The target was a PqqD family protein from Micromonosporaceae, and the sequence used may be one domain of it.

Target sequence: MTGAAEPVYRVAPAGTAWRRAGDEIVVLDTTSSVYFGLDRSGALLWTRLVDGATSTELVAALTADTPVPAERAVADVRRFLDALLHHGLIQST

Starting nanobody (VHH), numbered sequentially along the chain: QVQLQESGGGLVQAGGSLRLSCKASGIILSEYLNTWYRQAPGKERELVALIAPFIRPSTVDSVKGRFTISRDNVQNTVYLEMNNLKPEDTAVYYCNAVVSSRGENYWGQGTQVTVSS

Folding the sequences together gives this model.
């Protein structure tokens, strides 16, 4: 694979509302009226996505907070980003 | 060959309960975004419930507190437990498994749920 820059993911500026609820976050997709409850780890990653983050940065943030095997952290972050992308809650550049 | 097979639909009285199952072959469901959708006649397909890492199992407002999504990784099966069913829940229910980064998007054939008043 040639050395293309890693995508930066960011919360979608339109169609997404969110608020903190304790150490969790509730996200609303205003176009579908589906809400998403992000647990503690999801909230941690979402906070980074507000400012923009790469998958590598998100994995680093997760493993710094929660002691999990690196391969599991990579897989879970990928699945999390995929879900957020599928529902239009984040975008990449 | 990837196959998602829904079952558990049928006719039920209002206030009743059903549990839908979606058994997968050819993929491991825990590696996919797992979602239940439904489509009533003349309406657009709508998301009902989903499972993903770091996201609490979620349902839409219209079924909040009545429907629960879960997954059994040993049986490679996703469930939708539906309680206190109402006539407006009448629809064909579909399970869906997605990995968008790989362009994978699989659907079952659907199972009919009919709630009589």
């Amino acid at each position: 694979m040639t050395g293309a820059a890693e995508p930066v993911y960011r919360v979608a500026p339109a169609g997404t509302a969110w608020r903190r609820a304790g150490d969790e976050i509730v996200v609303l997709d205003t176009t579908s009226s589906v809400y998403f409850g992000l647990d503690r780890s999801g909230a941690l990653l979402w906070t980074r996505l507000v400012d923009g983050a790469t998958s590598t940065e998100l994995v680093a943030a997760l493993t710094a907070d929660t002691p999990v095997p690196a391969e599991r952290a990579v897989a879970d972050v990928r699945r999390f980003l995929d879900a957020l992308l599928h529902h239009g809650l984040i975008q990449s550049t | 060959q990837v196959q998602l097979q829904e079952s558990g639909g049928g006719l039920v009285q209002a206030g009743g309960s059903l549990r839908l199952s979606c058994k997968a072959s050819g993929i491991i469901l825990s590696e996919y975004l797992n979602t239940w959708y439904r489509q009533a006649p003349g309406k657009e397909r709508e998301l009902v419930a989903l499972i993903a890492p770091f996201i609490r199992p979620s349902t839409v407002d219209s079924v909040k507190g009545r429907f629960t999504i879960s997954r059994d990784n040993v049986q490679n099966t996703v469930y939708l437990e539906m309680n206190n069913l109402k006539p407006e829940d009448t629809a064909v229910y579909y399970c869906n498994a997605v990995v968008s980064s790989r362009g994978e998007n699989y659907w079952g054939q659907g199972t009919q749920v009919t709630v009589s008043s």

All structures and effects on binding described here were computed, and should be read as plausible estimates rather than measurements.

## Mutant 1: R56K

R56K left the binder's predicted hold on the target about as it was. In CDR2, R56 had formed a salt bridge with target E24 and a backbone hydrogen bond with target G37. Lysine kept both, suggesting that either positive side chain served, although binder L47 lost contact with target H87. The starting design remained the parent.

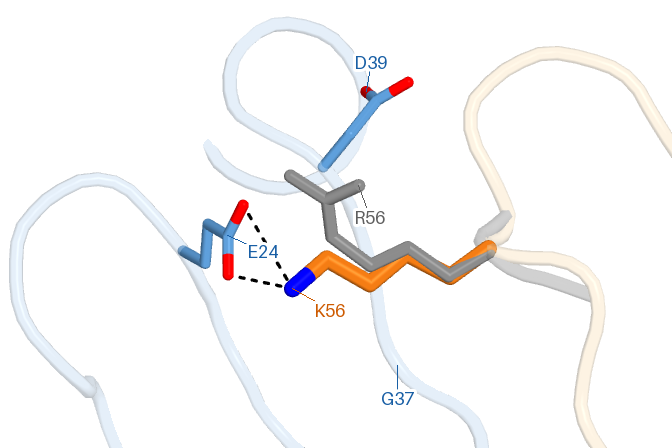
R56K near target E24, G37 and D39, with the old side chain in gray, the new one in orange and target residues in blue. The close-ups each come from a single predicted structure, whose polar contacts are dashed; the text counts only contacts that most of the models share.

## Mutant 2: F54R

In mutant F54R, predicted binding was diminished. The CDR2 phenylalanine had nestled against target S41, G42, L45, L62, D76 and F80, with its backbone hydrogen-bonded to D39. Arginine kept that bond and added salt bridges to target D39 and D76, but no longer reached G42, L45 or L62. The charge pairs apparently could not repay the lost nonpolar packing, and the substitution was dropped.

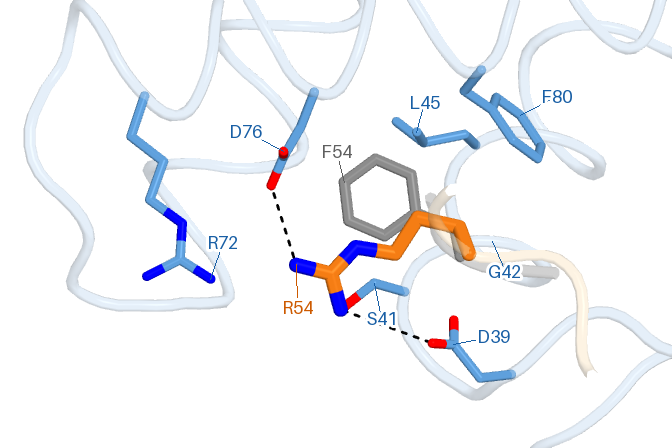
F54R with target D39, S41, G42, L45, D76 and F80.

## Mutant 3: L50F

As a result of L50F, predicted affinity was neither gained nor lost. Leucine and phenylalanine at this CDR2 position both lay against target F36 and H87. The larger ring found no new partner, and the parent was retained.

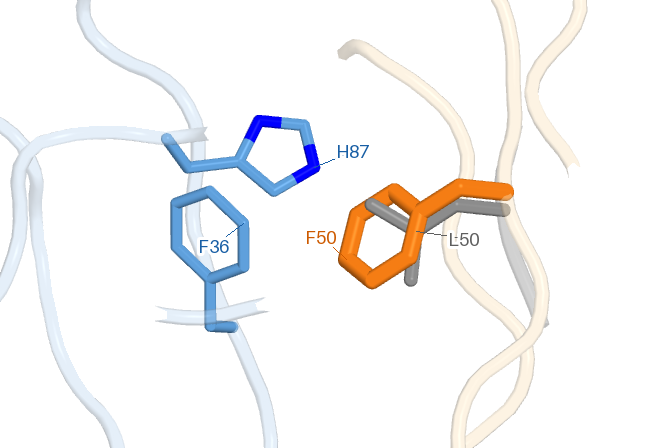
L50F beside target F36 and H87.

## Mutant 4: V98Y

V98Y was expected to leave binding essentially unchanged. Tyrosine in CDR3 rested on target H86, as valine had. Nearby, binder S100 gained a hydrogen bond to target D82 while S101 lost its backbone bond to the same residue, perhaps an even exchange. Valine was kept.

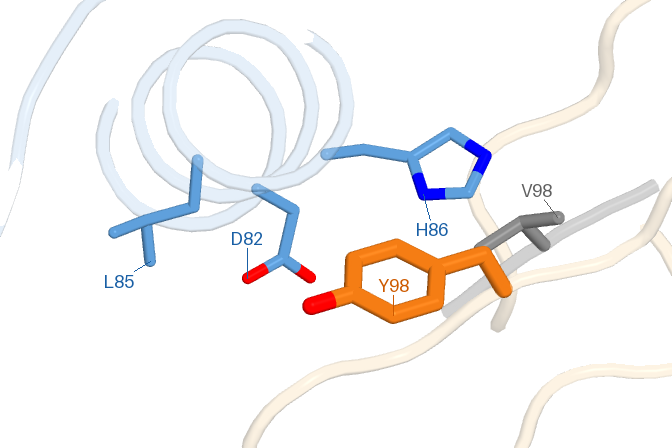
V98Y near target D82, L85 and H86.

## Mutant 5: P53V

P53V made the modelled hold on the target much tighter. The CDR2 proline had touched D76 and R79 on a target helix, and valine reached F80 as well. Binder E31 gained packing and a salt bridge with target R79, and binder R56 met target D39, while the contact of binder L47 with target H87 lapsed. Releasing proline's backbone constraint may have let the loops settle more closely. This mutant became the parent.

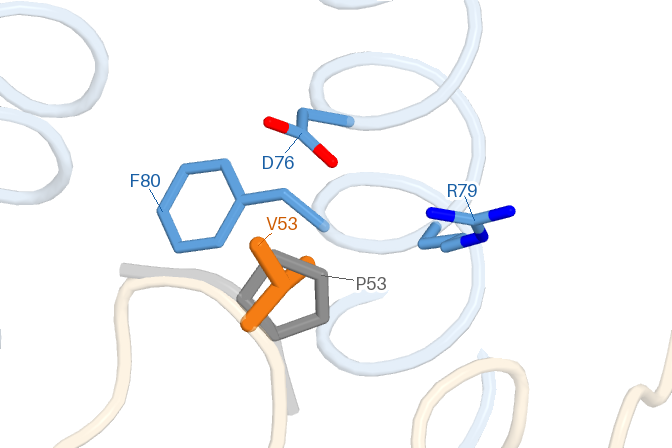
P53V with target D76, R79 and F80.

## Mutant 6: R56E

Mutant R56E showed reduced binding in the prediction. Glutamate preserved the backbone hydrogen bond to target G37, but lost the salt bridge and placed a negative charge close to target E24 and D39. Together with the tolerance of lysine, this suggested that the acidic patch preferred a positive partner. The substitution was discarded.

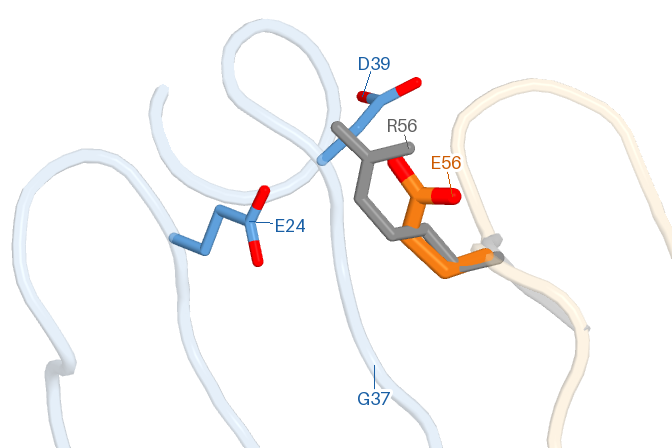
R56E beside target E24, G37 and D39.

## Mutant 7: V53M

With V53M, computed affinity fell. Methionine contacted the same target residues as valine, D76, R79 and F80, but binder E31 lost its packing and salt bridge with R79. That pairing had also been absent with proline, so compact, branched valine may have best accommodated the neighboring CDR1. Valine stayed.

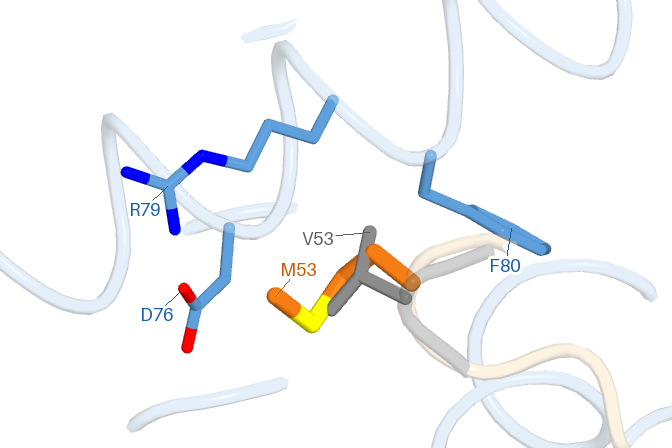
V53M with target D76, R79 and F80.

## Mutant 8: S100K

S100K was predicted to weaken binding greatly. In the parent, this CDR3 serine had hydrogen-bonded to target H86 and, through its backbone, to D82. Lysine made neither bond and instead lay against target L85 and H86. Binder E31, S58 and D61 also lost their respective contacts with target R79, G37 and Y35, suggesting that the long side chain shifted the whole binder. It was not adopted.

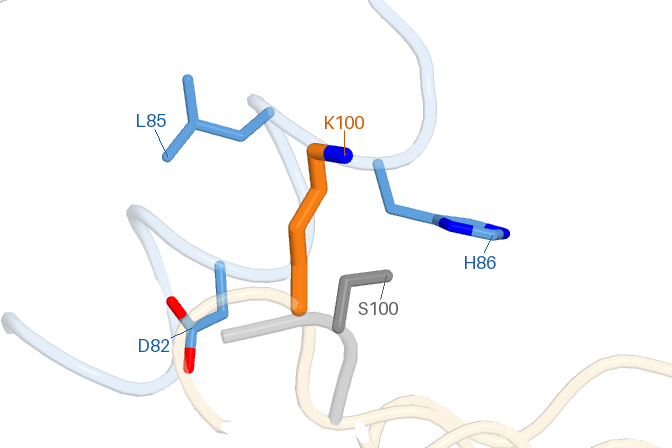
S100K near target D82, L85 and H86.

## Mutant 9: V99I

V99I left the predicted grip much the same as the parent's. Both side chains at this CDR3 position only grazed target D82, so the extra carbon probably had little to act on. The parent was unchanged.

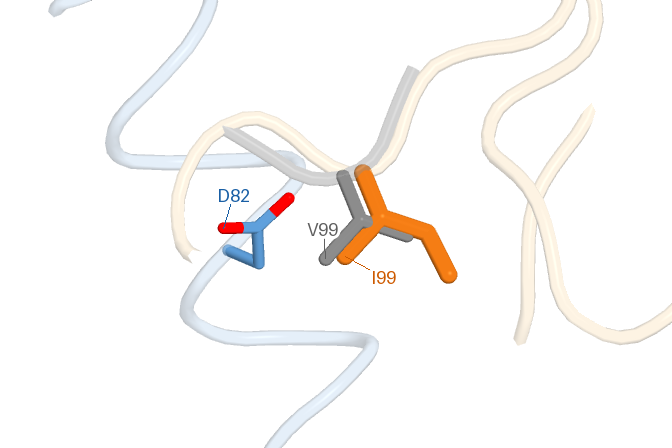
V99I near target D82.

## Mutant 10: L33P

For mutant L33P, modelled binding was sharply diminished. The CDR1 leucine had covered target A83 and H86, whereas proline reached only A83. Binder S100 and S101 also lost their hydrogen bonds to the target's D82–H86 stretch. New hydrogen bonds (binder E31 to target R79, binder Y37 to target H86) and packing of binder I55 on target L38 did not compensate. Leucine, which may have helped seat CDR3, was retained.

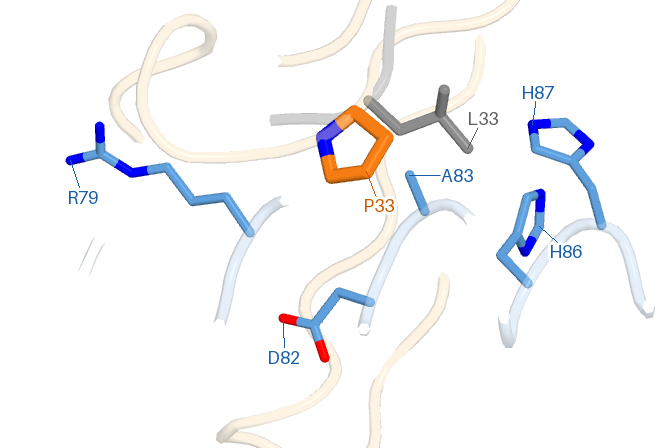
L33P with target R79, D82, A83, H86 and H87.

## Mutant 11: S58N

As a result of S58N, predicted affinity was reduced. The CDR2 serine had hydrogen-bonded to the backbone of G37 in a target strand, and asparagine bonded to the backbone of Y35 instead. Binder L47, I55 and D61 lost their packing on target V34, F36 and Y35, respectively. The longer polar group presumably disturbed the fit along this strand, and serine was kept.

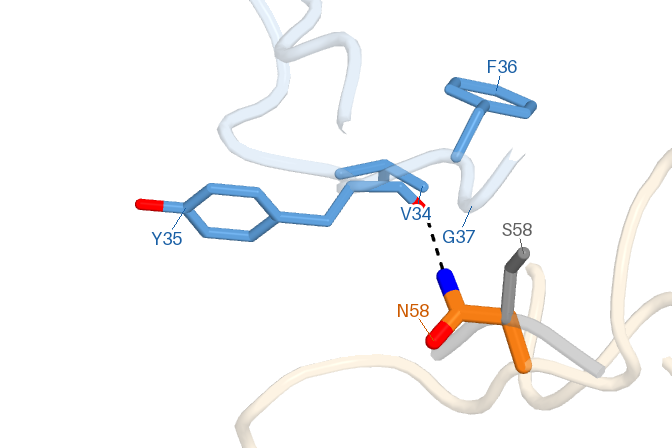
S58N beside target V34, Y35, F36 and G37.

## Mutant 12: L50I and F54L

L50I and F54L together were expected to weaken binding severely. Isoleucine at binder position 50 kept the contacts with target F36 and H87. Leucine at 54 kept the backbone bond to target D39, but of phenylalanine's six packing partners only F80 remained. This pointed to an underfilled pocket, although neither substitution was tested alone. Both were dropped.

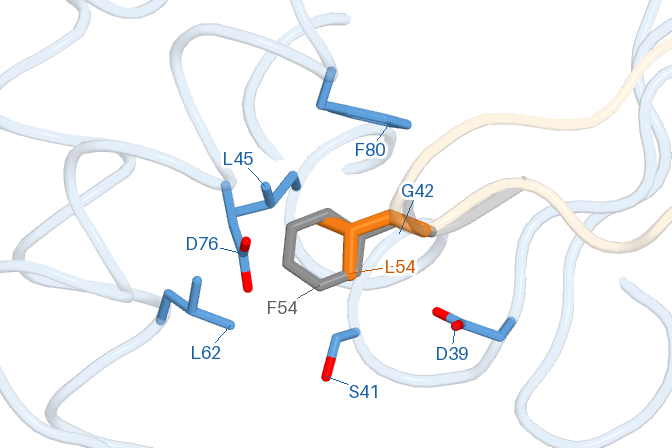
F54L with target D39, S41, G42, L45, L62, D76 and F80.

## Mutant 13: E31H

E31H tightened the computed hold on the target. The CDR1 glutamate had lain against target R79 and formed a salt bridge with it, while histidine kept the packing and made a hydrogen bond instead. An imidazole ring can stack on arginine, but the contacts alone did not explain why the exchange was favorable. E31H joined P53V in the new parent.

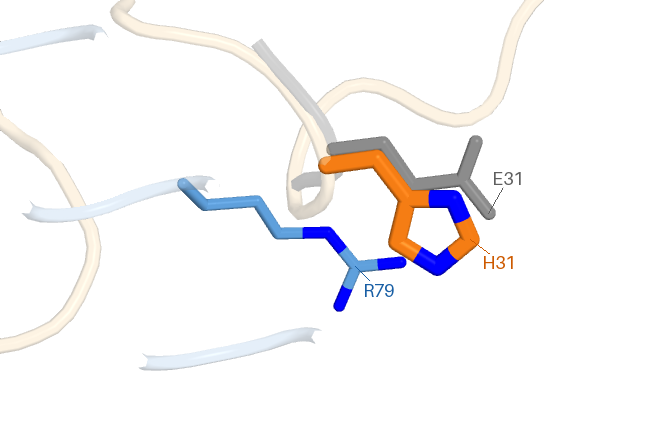
E31H beside target R79.

## Mutant 14: V99P

In mutant V99P, predicted binding dropped steeply. Valine had only brushed target D82, and proline made no consistent contact. However, hydrogen bonds from binder S100 to target H86 and from binder S101 to target D82 disappeared, an effect apparently not offset by binder R102 moving away from the like-charged target R78. Since isoleucine had been tolerated, proline probably distorted the CDR3 backbone. It was not carried forward.

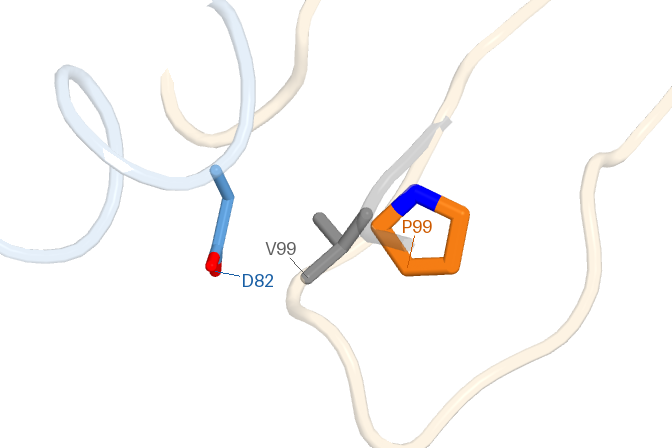
V99P near target D82.

## Mutant 15: L33M

L33M resulted in a loss of predicted affinity. Methionine kept leucine's contacts with target A83 and H86 and added H87, so the contacts did not account for the decline. With both proline and methionine faring worse, leucine's branched shape may have suited this helix surface best, and it was retained.

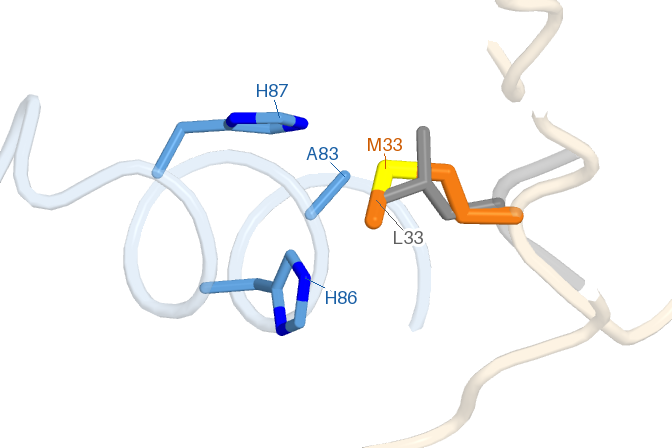
L33M with target A83, H86 and H87.

## Mutant 16: S58A

S58A was expected to weaken binding. Lacking a hydroxyl, alanine lost the hydrogen bond to the backbone of target G37 and only skimmed Y35. Asparagine had forfeited the same bond, which suggested that both serine's polarity and its short reach mattered. The parent was kept.

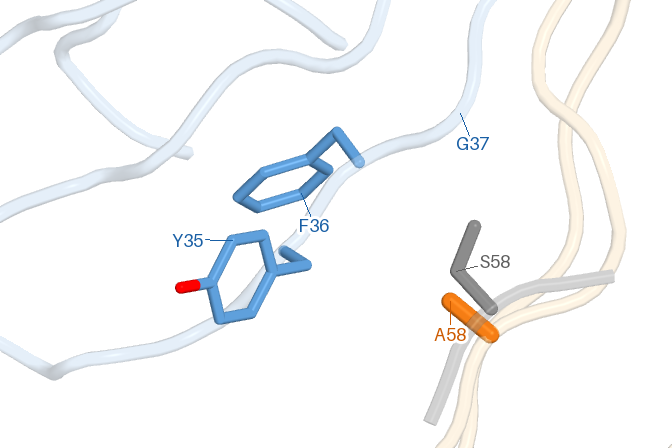
S58A beside target Y35, F36 and G37.

## Mutant 17: R56K and P57N

R56K with P57N left the predicted hold tighter than the parent's. Lysine reproduced arginine's contacts with target E24, G37 and D39, including the salt bridge. At binder position 57, proline had made no stable contact and asparagine just grazed target G37. Binder L50, I55 and S58 gained packing on target H87, L38 and F36, respectively, possibly because CDR2 had relaxed against the strand. R56K alone had been neutral, but in an earlier parent, so the gain could not be firmly assigned to P57N. Both were carried forward.

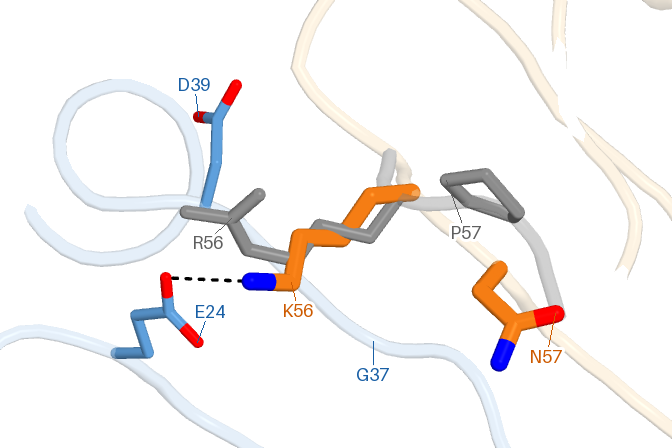
R56K and P57N near target E24, G37 and D39.

## Mutant 18: F54D

Mutant F54D was predicted to bind far more weakly, and it could not be placed reliably on the target, so its contacts were unknown. Phenylalanine had filled the pocket around target G42, L45, L62 and F80. Aspartate would presumably leave that space empty and bring a negative charge near target D39 and D76. The substitution was discarded.

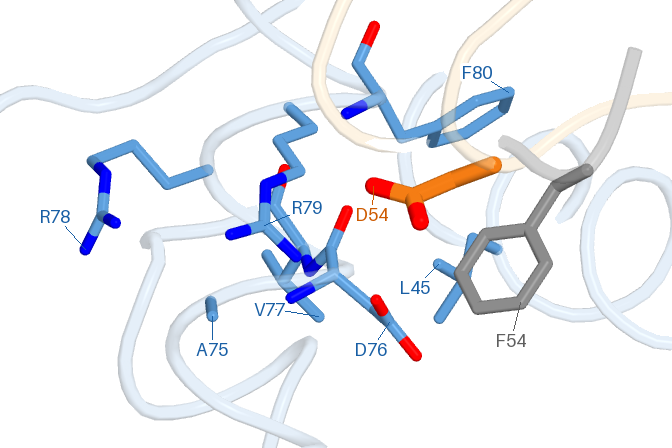
F54D laid onto the parent's pose, with target L45, D76, R79, F80 and neighboring residues.

## The resulting design

The best design overall was mutant 17, carrying E31H, P53V, R56K and P57N. Its interface was modelled with confidence, and its predicted binding was far stronger than that of the starting nanobody.

Final sequence: QVQLQESGGGLVQAGGSLRLSCKASGIILSHYLNTWYRQAPGKERELVALIAVFIKNSTVDSVKGRFTISRDNVQNTVYLEMNNLKPEDTAVYYCNAVVSSRGENYWGQGTQVTVSS

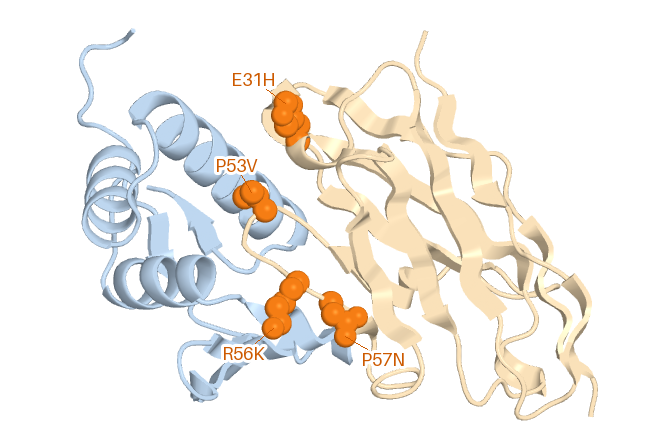
The final complex, with the target in pale blue, the binder in pale orange and side chains that differ from the start as orange spheres.

## What the predictions favored

CDR2 carried much of the modelled interface. The predictions favored phenylalanine at binder position 54, filling the pocket lined by target G42, L45, L62 and F80, and valine at 53 against the helix bearing D76 and R79. They favored arginine or lysine at 56 beside target E24 and D39, and serine at 58 bonding to the backbone of target G37. Asparagine at 57 was favored in combination with K56, and position 50 accepted leucine or phenylalanine against target F36 and H87.

Along the target helix, the preferred binder residues were histidine at 31 against R79, leucine at 33 over A83 and H86, and a small hydrogen-bonding serine at 100 beside D82 and H86. Tyrosine at 98 and isoleucine at 99 were tolerated without benefit.

The predictions disfavored a charge at binder position 54, and probably a smaller hydrophobic residue there too. They also argued against an acid at 56, methionine at 33 or 53, asparagine or alanine at 58, lysine at 100, and proline at 33, 53 or 99.